# Fitting a minibinder to a DeoR family regulator

A largely greasy protein surface poses a problem of shape: a binder must cover its nonpolar side chains closely while accommodating the polar groups among them. The target here was a DeoR family transcriptional regulator from Enterococcus, possibly a single domain of it. Its site was mostly helical, with leucines, isoleucines and tyrosines bordered by charged residues. All structures and binding outcomes below were predicted by computer, not measured.

Target sequence: MIENYIEKEIMRQVKLTEYLYECKKLVISDVAKRLDVSFNTIKRDFDRLVFQLEDYIVSYEITKTHMTVWFDTIYTRYDLIKQIYSYSKFLNVCLLYLTDETNYLTIVENEFVSVTKAFQLKKMLNNIL

Starting binder, 69 residues: MDEEYRELIEEAEEVGEEAGKPLLAELAGLLYYYFGPEDDPEYERKLIRRTREVLRRALARARRRRRRR

The predicted pose of the binder on its target:
């Protein structure tokens, strides 16, 4: 599954966005259990989501127990997920390699500050590309 | 264009494991569907061409390795 190679926080944000798109209002503890992360992680994910999707959101609310988002109805699920995926460094490096014949190793080195992370991404890309 | 894309994905699904690139079809599909400017045939052509190159080069390498046995 290609999802295993995408940043875990990106995949979690895609799932959270899908839940909010379908249900509008979520019980935070239920989402945390479903996604197997802490309550505080889901709250941070929500904060990041509303920042990343700012132009797509009419309003939002978060309480101690629930989170709610009203998306602008002119946008589809596709539009929202496309926006979230655009923040994935992994997918952007893959895109550059598959569209421009760019030396993706140089791009990986420029996008990552640690040698360990760059090496892990290089191994992942070698399994796919 | 849609036909070329479908042919690429079918090829990648068919020979991806042999080529050592079993996830290439999923990746190309995700990039085709979610990335690039709206209605940009140059983007789609570049993506299809390079993905096919990656797949076929990997397949040729895998087949050469089998013949060395």
């Amino acid at each position: 599954m290609i999802e295993n190679y995408i940043e875990k926080e990106i995949m979690r944000q895609v799932k959270l966005t899908e839940y909010l798109y379908e249900c509008k209002k979520l019980v935070i503890s239920d989402v945390a259990k479903r996604l197997d992360v802490s309550f505080n992680t889901i709250k941070r994910d929500f904060d990041r989501l509303v920042f990343q999707l700012e132009d797509y959101i009419v309003s939002y609310e978060i309480t101690k127990t629930h989170m709610t988002v009203w998306f602008d109805t002119i946008y589809t699920r596709y539009d929202l997920i496309k926006q979230i995926y655009s923040y994935s460094k992994f997918l952007n490096v893959c895109l550059l390699y598959l569209t421009d014949e760019t030396n993706y190793l140089t791009i990986v080195e420029n996008e990552f500050v640690s040698v360990t992370k760059a090496f892990q991404l290089k191994k992942m890309l070698n399994n796919i590309l | 264009m849609d036909e070329e894309y479908r042919e690429l994905i079918e090829e990648a699904e068919e020979v991806g494991e042999e080529a050592g690139k079993p996830l290439l079809a999923e990746l190309a599909g995700l990039l085709y569907y979610y990335f690039g400017p709206e209605d940009d045939p140059e983007y789609e052509r570049k993506l299809i061409r390079r993905t096919r190159e990656v797949l076929r080069r990997a397949l040729a390498r895998a087949r050469r390795r089998r013949r060395r046995r």

The binder faced the site mainly with its second and third helices. Each mutant was made from the running best and compared with it, beginning with the starting design.

## L23V/L27I/L31I/F35I

With L23V/L27I/L31I/F35I, the predicted result was a large loss of binding. These helix 2 positions had formed a nonpolar stripe, from L23 against target M1, I2, Y5 and I128 to F35 against target Y85, S86, L91 and L95. The mutant could not be placed reliably. Its side chains all branched close to the backbone, which may have cost both reach and helix stability.

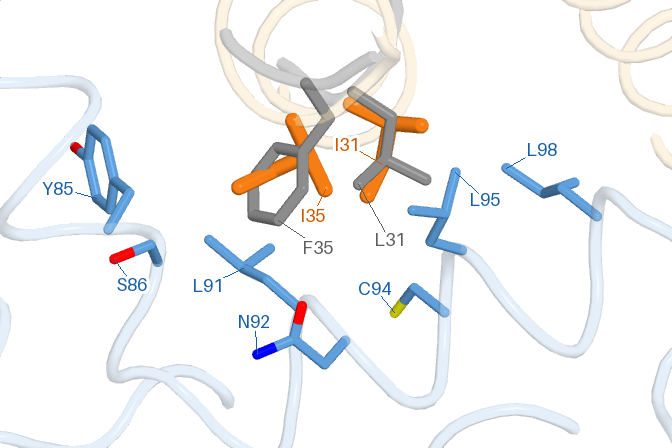
Binder F35I and L31I near target Y85, L91, C94 and L95, with old side chains gray, new ones orange and target residues blue. These views use one predicted model apiece and draw its polar contacts as dashes; the discussion ignores those that don't recur across predictions.

## K21I/P22S/L30Q/Y33K

K21I/P22S/L30Q/Y33K rendered the binder far less potent in the prediction. Binder loop residue K21 had hydrogen-bonded to the backbone of target L129, while P22 had no lasting contact. L30 had rested on target Y85 and L91, and Y33 on Y78. No dependable complex emerged, perhaps because polar side chains suited those ring and leucine surfaces poorly.

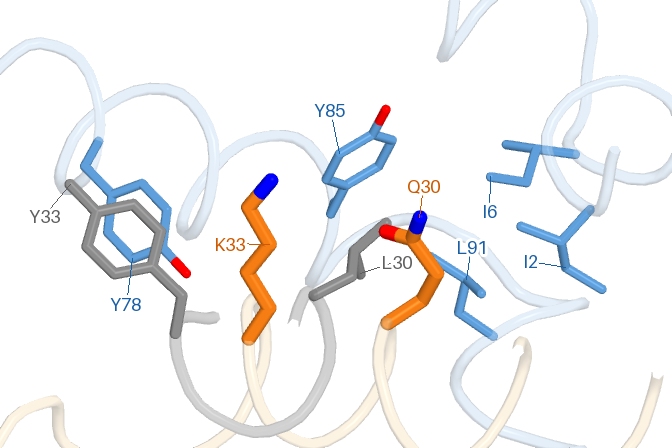
Binder L30Q and Y33K near target Y78, Y85 and L91.

## L30F/L31I/Y43F

The L30F/L31I/Y43F mutant was predicted to bind more strongly and became the running best. Binder F30 kept the leucine's contacts with target Y85 and L91 and also reached I2 and I6. I31 added target L91 to C94 and L95, while F43, in helix 3, stayed against L95 and T99. Wider nonpolar coverage plausibly outweighed a lost hydrogen bond from the binder's G36 backbone to target K82, although no substitution was tested alone.

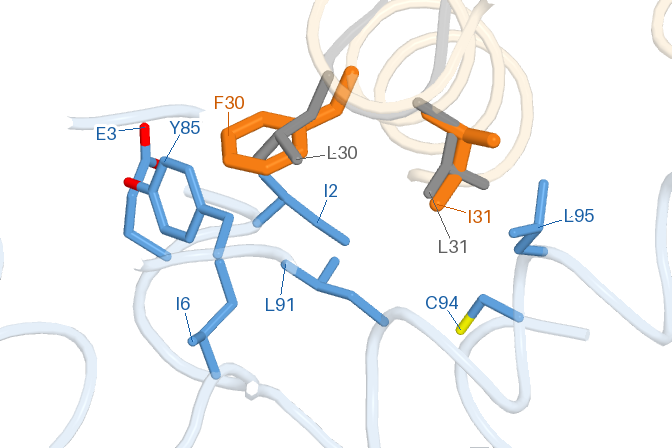
Binder L30F and L31I near target I2, I6, Y85, L91, C94 and L95.

## K21D/Y33I/Y34W/F43H

For K21D/Y33I/Y34W/F43H, the predicted outcome was a major setback. Binder Y34 had lain among target Y78, I81, K82 and Y85, where tryptophan may have been too bulky. The mutant also removed the Y33 ring from target Y78, reversed the charge at binder position 21 and made position 43 more polar. Its placement was too uncertain to separate these effects.

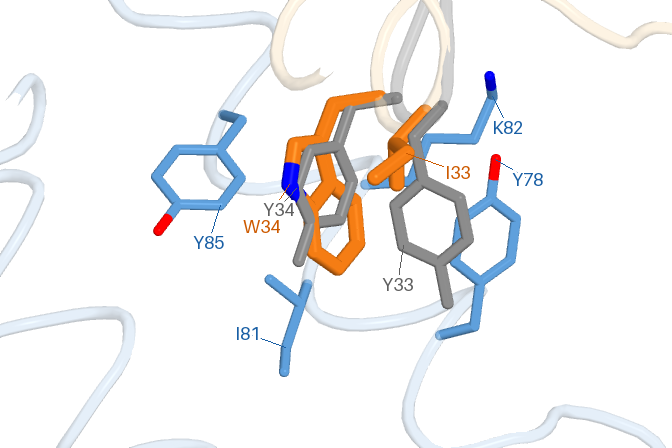
Binder Y34W and Y33I near target Y78, I81, K82 and Y85.

## G20V/L24M/L47M

The next change was G20V/L24M/L47M, and computed binding declined sharply. Binder G20 and L24 had only grazed the target's C-terminal region, whereas L47 sat against target L98 and T99. No reliable complex was obtained, and those modest contacts did not explain why. One possibility was that the binder's loop needed the backbone freedom of glycine.

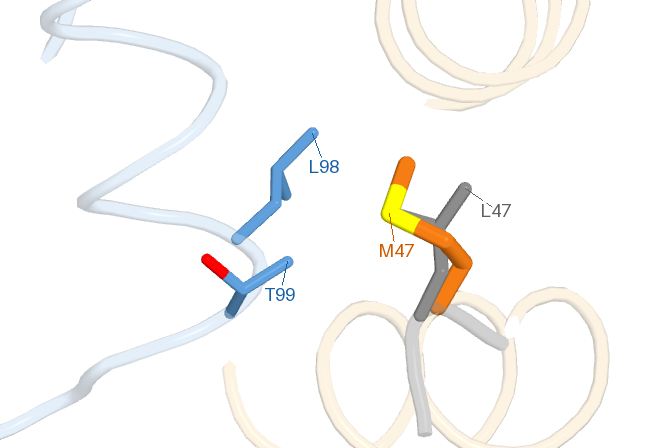
Binder L47M beside target L98 and T99.

## G20R/I31K/Y34F/F35L

Introducing G20R/I31K/Y34F/F35L brought a large predicted loss of binding. Binder I31 had met target L91, C94 and L95, a patch offering no partner for a lysine's charge. Y34 also lost its hydroxyl, F35 its ring and G20 its flexibility. Burying a charge seemed a likely penalty, but the mutant had no trustworthy position in which to check it.

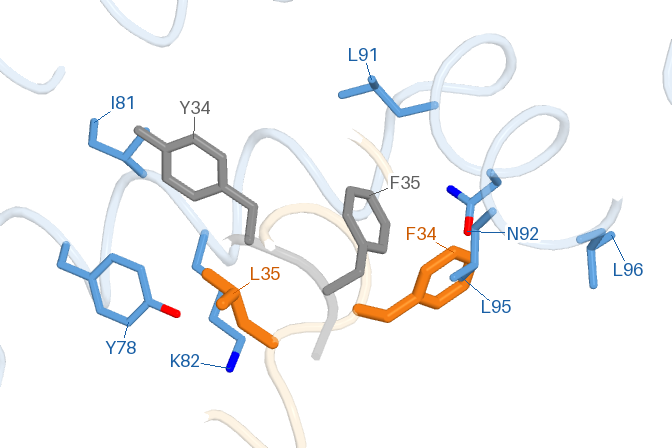
Binder F35L and Y34F, laid onto the earlier design's pose, near target Y78, K82, L91 and L95.

## K21V/L24M/F30W/I31L

K21V/L24M/F30W/I31L left the binder far less potent in the model. Binder V21 and M24 touched target L129, but the hydrogen bond from K21, then directed to the target's N126 backbone, disappeared. W30 gained target E3 and lost L91, L31 traded L91 for L98, and binder F35 parted from target Y85. Despite gains elsewhere, the larger ring may have disturbed the fit around Y85 and L91.

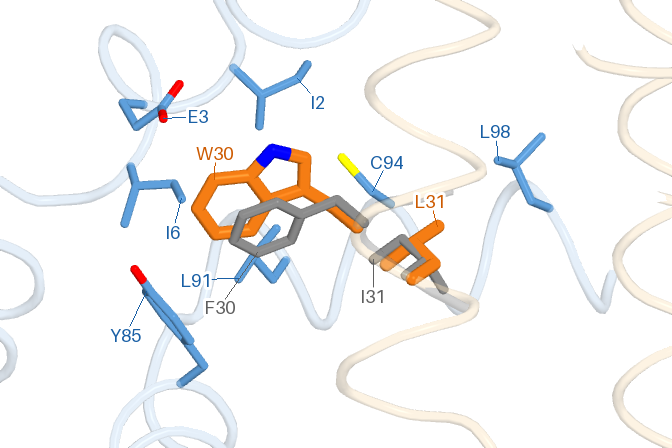
Binder F30W and I31L near target I2, E3, Y85, L91 and L98.

## L8Q/L23E/F30L/V54L

The L8Q/L23E/F30L/V54L mutant was expected to bind less strongly than the running best. Binder L30 retained target L91 but gave up I2, I6 and Y85, supporting the inference that phenylalanine filled this space better. E23 gained contacts, including a hydrogen bond to the target's M1 backbone, but brought charge beside nonpolar I2 and I128. Binder L54 still touched target Y97, and position 8 remained outside the interface.

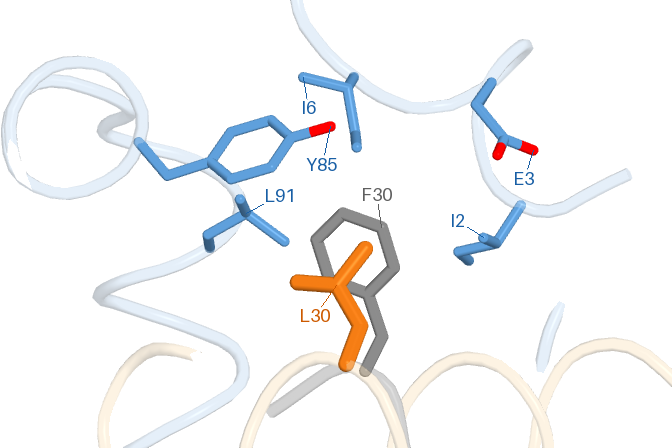
Binder F30L near target I2, I6, Y85 and L91.

## Y33G/F35L/F43K

Y33G/F35L/F43K amounted to a severe predicted setback. Binder G33 preserved the backbone hydrogen bond to target Y78 but had no ring to lay against it. L35 touched target L91 and N92, abandoning Y85, S86 and L95, while K43 no longer held L95 or T99. A new salt bridge from binder E38 to target K82 apparently could not compensate for the missing aromatic surface.

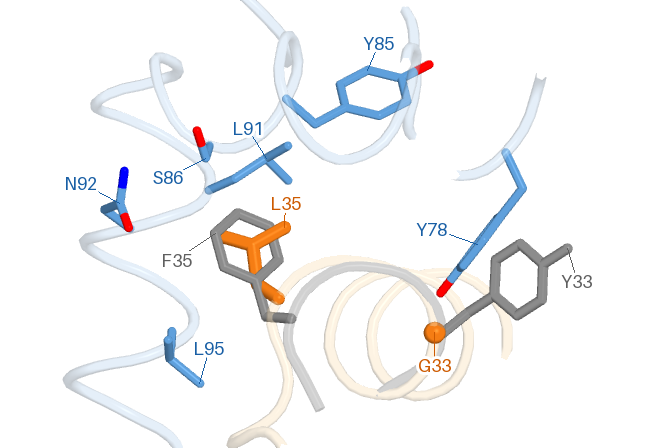
Binder F35L and Y33G near target Y78, Y85, L91 and L95.

## D2S/L8V/D39G/A58V

The binder next received D2S/L8V/D39G/A58V; predicted binding improved, and this became the running best. Only V58, in helix 3, touched the target steadily, reaching L129 where alanine had not. Binder E38 also formed a salt bridge with target K82, while several nonpolar contacts shifted and K21 lost its hydrogen bond. Extra cover for L129 was a plausible benefit, but the other substitutions could have helped indirectly.

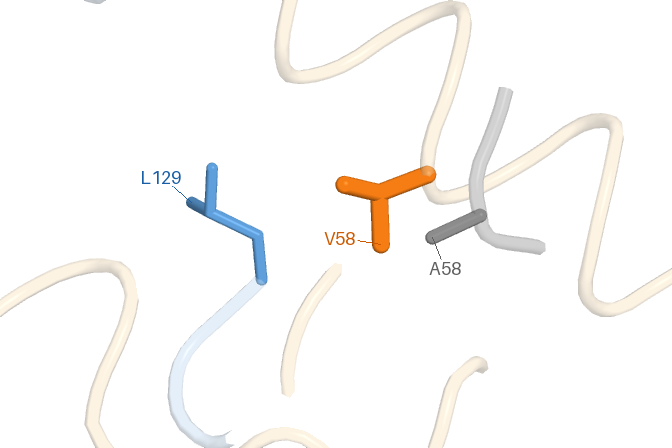
Binder A58V beside target L129.

## L23F/I31F/Y34F/K46L

With L23F/I31F/Y34F/K46L, the model gave a large loss of binding. Binder L23 had fitted against the target's N-terminal residues and I128, and I31 against C94, L95 and L98, so rings may have crowded both sites. Y34 again lost its hydroxyl, and K46, beside target T99, became nonpolar. No credible complex resulted despite the added hydrophobicity.

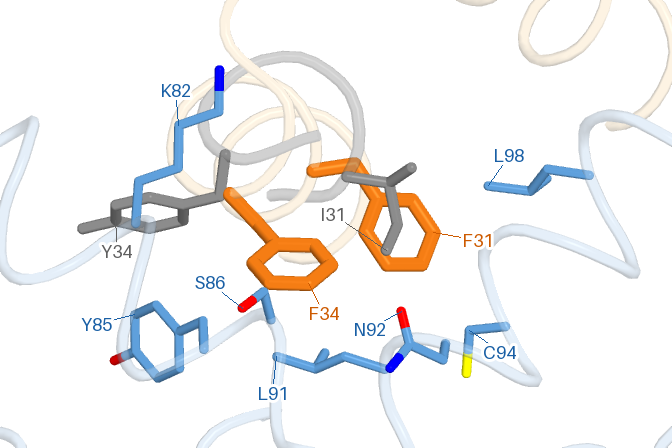
Binder Y34F and I31F near target K82, Y85, C94 and L98.

## E26K/F30L/Y33G/R50A

E26K/F30L/Y33G/R50A made the binder much less potent by prediction. Binder R50 had formed a salt bridge with target E101 and hydrogen bonds to the Y97 and D100 backbones, which an alanine side chain could not supply. E26 had hydrogen-bonded to the target's I2 backbone. With the rings at binder positions 30 and 33 also gone, the mutant's placement was uncertain and no single cause stood out.

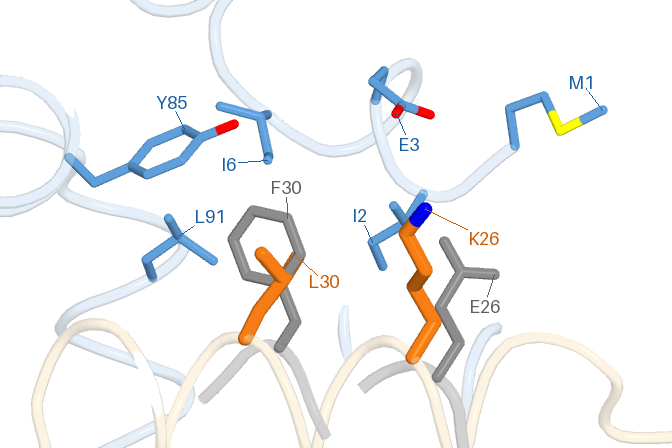
Binder F30L and E26K near target M1, I2, E3, Y85 and L91.

## L24Y/E26R/Y33R

The L24Y/E26R/Y33R mutant bound far less strongly in the calculation. Binder E26 had lain near the like charge of target E3, so arginine might have seemed attractive. Yet R26 touched only M1, losing I2 and its backbone hydrogen bond. Binder Y24 added target L98 to L129, and R33 remained against Y78. The glutamate's hydrogen bond may have been worth more than relief from repulsion.

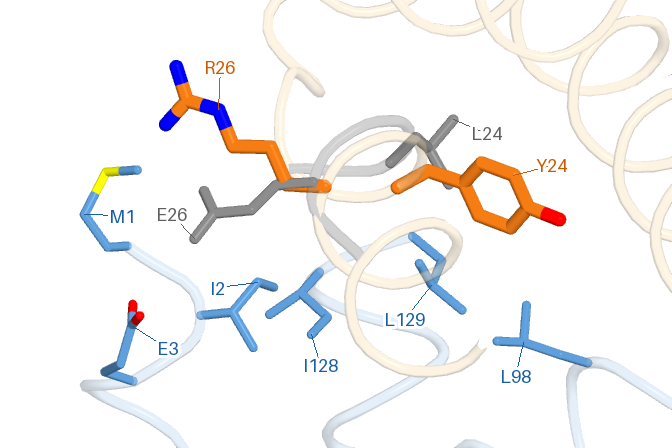
Binder E26R and L24Y near target M1, I2, E3, L98 and L129.

## L24A/E26Q/K46V/L47R

The prediction for L24A/E26Q/K46V/L47R was a major setback. Binder L24 had covered target L129, K46 had met T99, and L47 had covered L98 and T99. The mutant had no reliable placement. Shortening L24 and putting a charge against target L98 probably weakened the nonpolar fit, and neutral Q26 may have been a poorer partner for the target's I2 backbone.

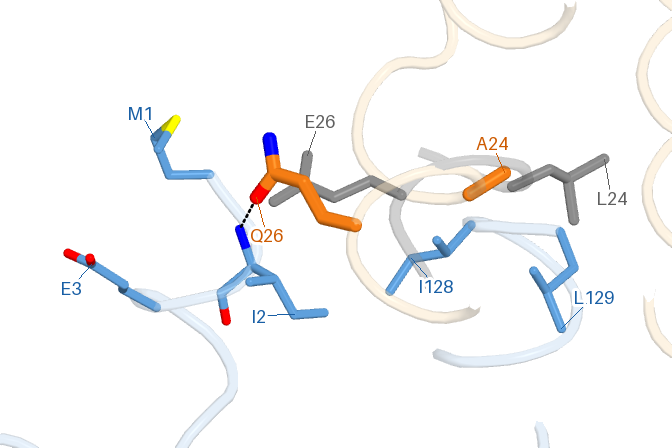
Binder E26Q and L24A near target M1, I2, E3 and L129.

## K21L/E26D/Y34K/F35I

After the change K21L/E26D/Y34K/F35I, modelled binding fell steeply. Binder L21 stayed on target L129, but D26 lost steady contact despite keeping the negative charge, suggesting that length mattered. Binder K34 retained only target Y85, and I35 only L91. Neither appeared able to replace the broad face of a ring.

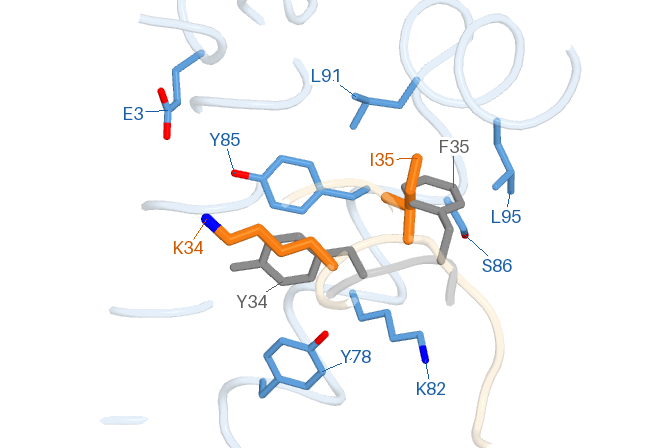
Binder Y34K and F35I near target Y78, K82, Y85, L91 and L95.

## K21R/L24K/F35Y/F43Y

K21R/L24K/F35Y/F43Y produced a large predicted loss of binding, and the complex could not be modelled dependably. Binder K21 and L24 had both touched target L129, and F43 had touched T99. Tyrosine at 43 had been accommodated in the starting design, so suspicion fell more on the new charge at 24 or the hydroxyl at 35, near target L91 and L95.

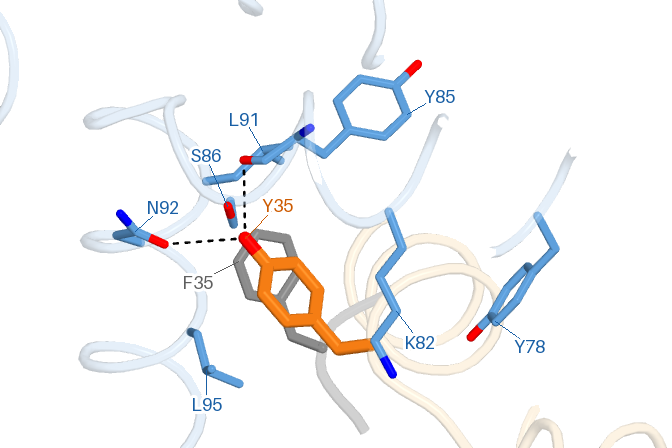
Binder F35Y near target Y85, S86, L91 and L95.

## The final design

The best design overall combined L30F/L31I/Y43F with D2S/L8V/D39G/A58V. It was predicted to bind far better than the starting design, and its interface was modelled with confidence.

Final sequence: MSEEYREVIEEAEEVGEEAGKPLLAELAGFIYYYFGPEGDPEFERKLIRRTREVLRRVLARARRRRRRR

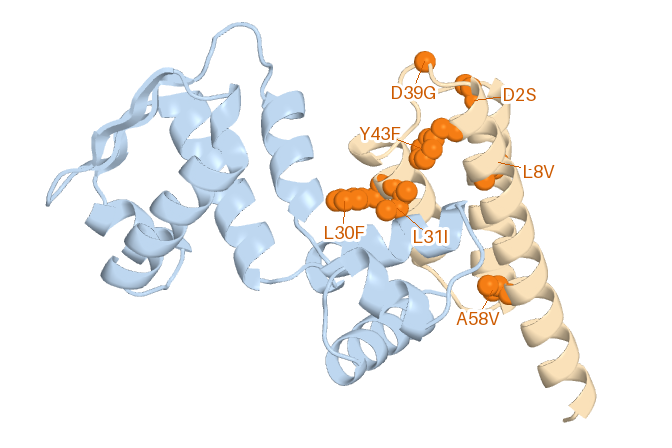
The final complex, with the target pale blue, the binder pale orange and side chains that differ from the start as orange spheres.

## What the target wants from a binder

Because substitutions came in groups, the preference at each position remained an inference. The predictions favored a closely fitted nonpolar face on binder helix 2: medium-sized aliphatic side chains at 23, 27 and 31, and phenylalanine at 30 to span target I2, I6, Y85 and L91. Binder Y33, Y34 and F35 extended that face over target Y78 through L95. On helix 3, an aromatic residue at 43 and leucine at 47 met the target's L98–T99 region, while binder L24, V54 and V58 covered target L129.

The favored polar contacts lay around this core: binder E26 with the target's I2 backbone, E38 with K82, R50 and R57 with E101, and R61 with the L129 backbone. The predictions argued against charges on the nonpolar face, extra bulk at binder 31, and a side chain larger or smaller than phenylalanine at 30. Every mutant that replaced binder G20, K21, L24, E26, Y33, Y34, F35 or L47 had much weaker predicted binding, even when the substitution looked conservative.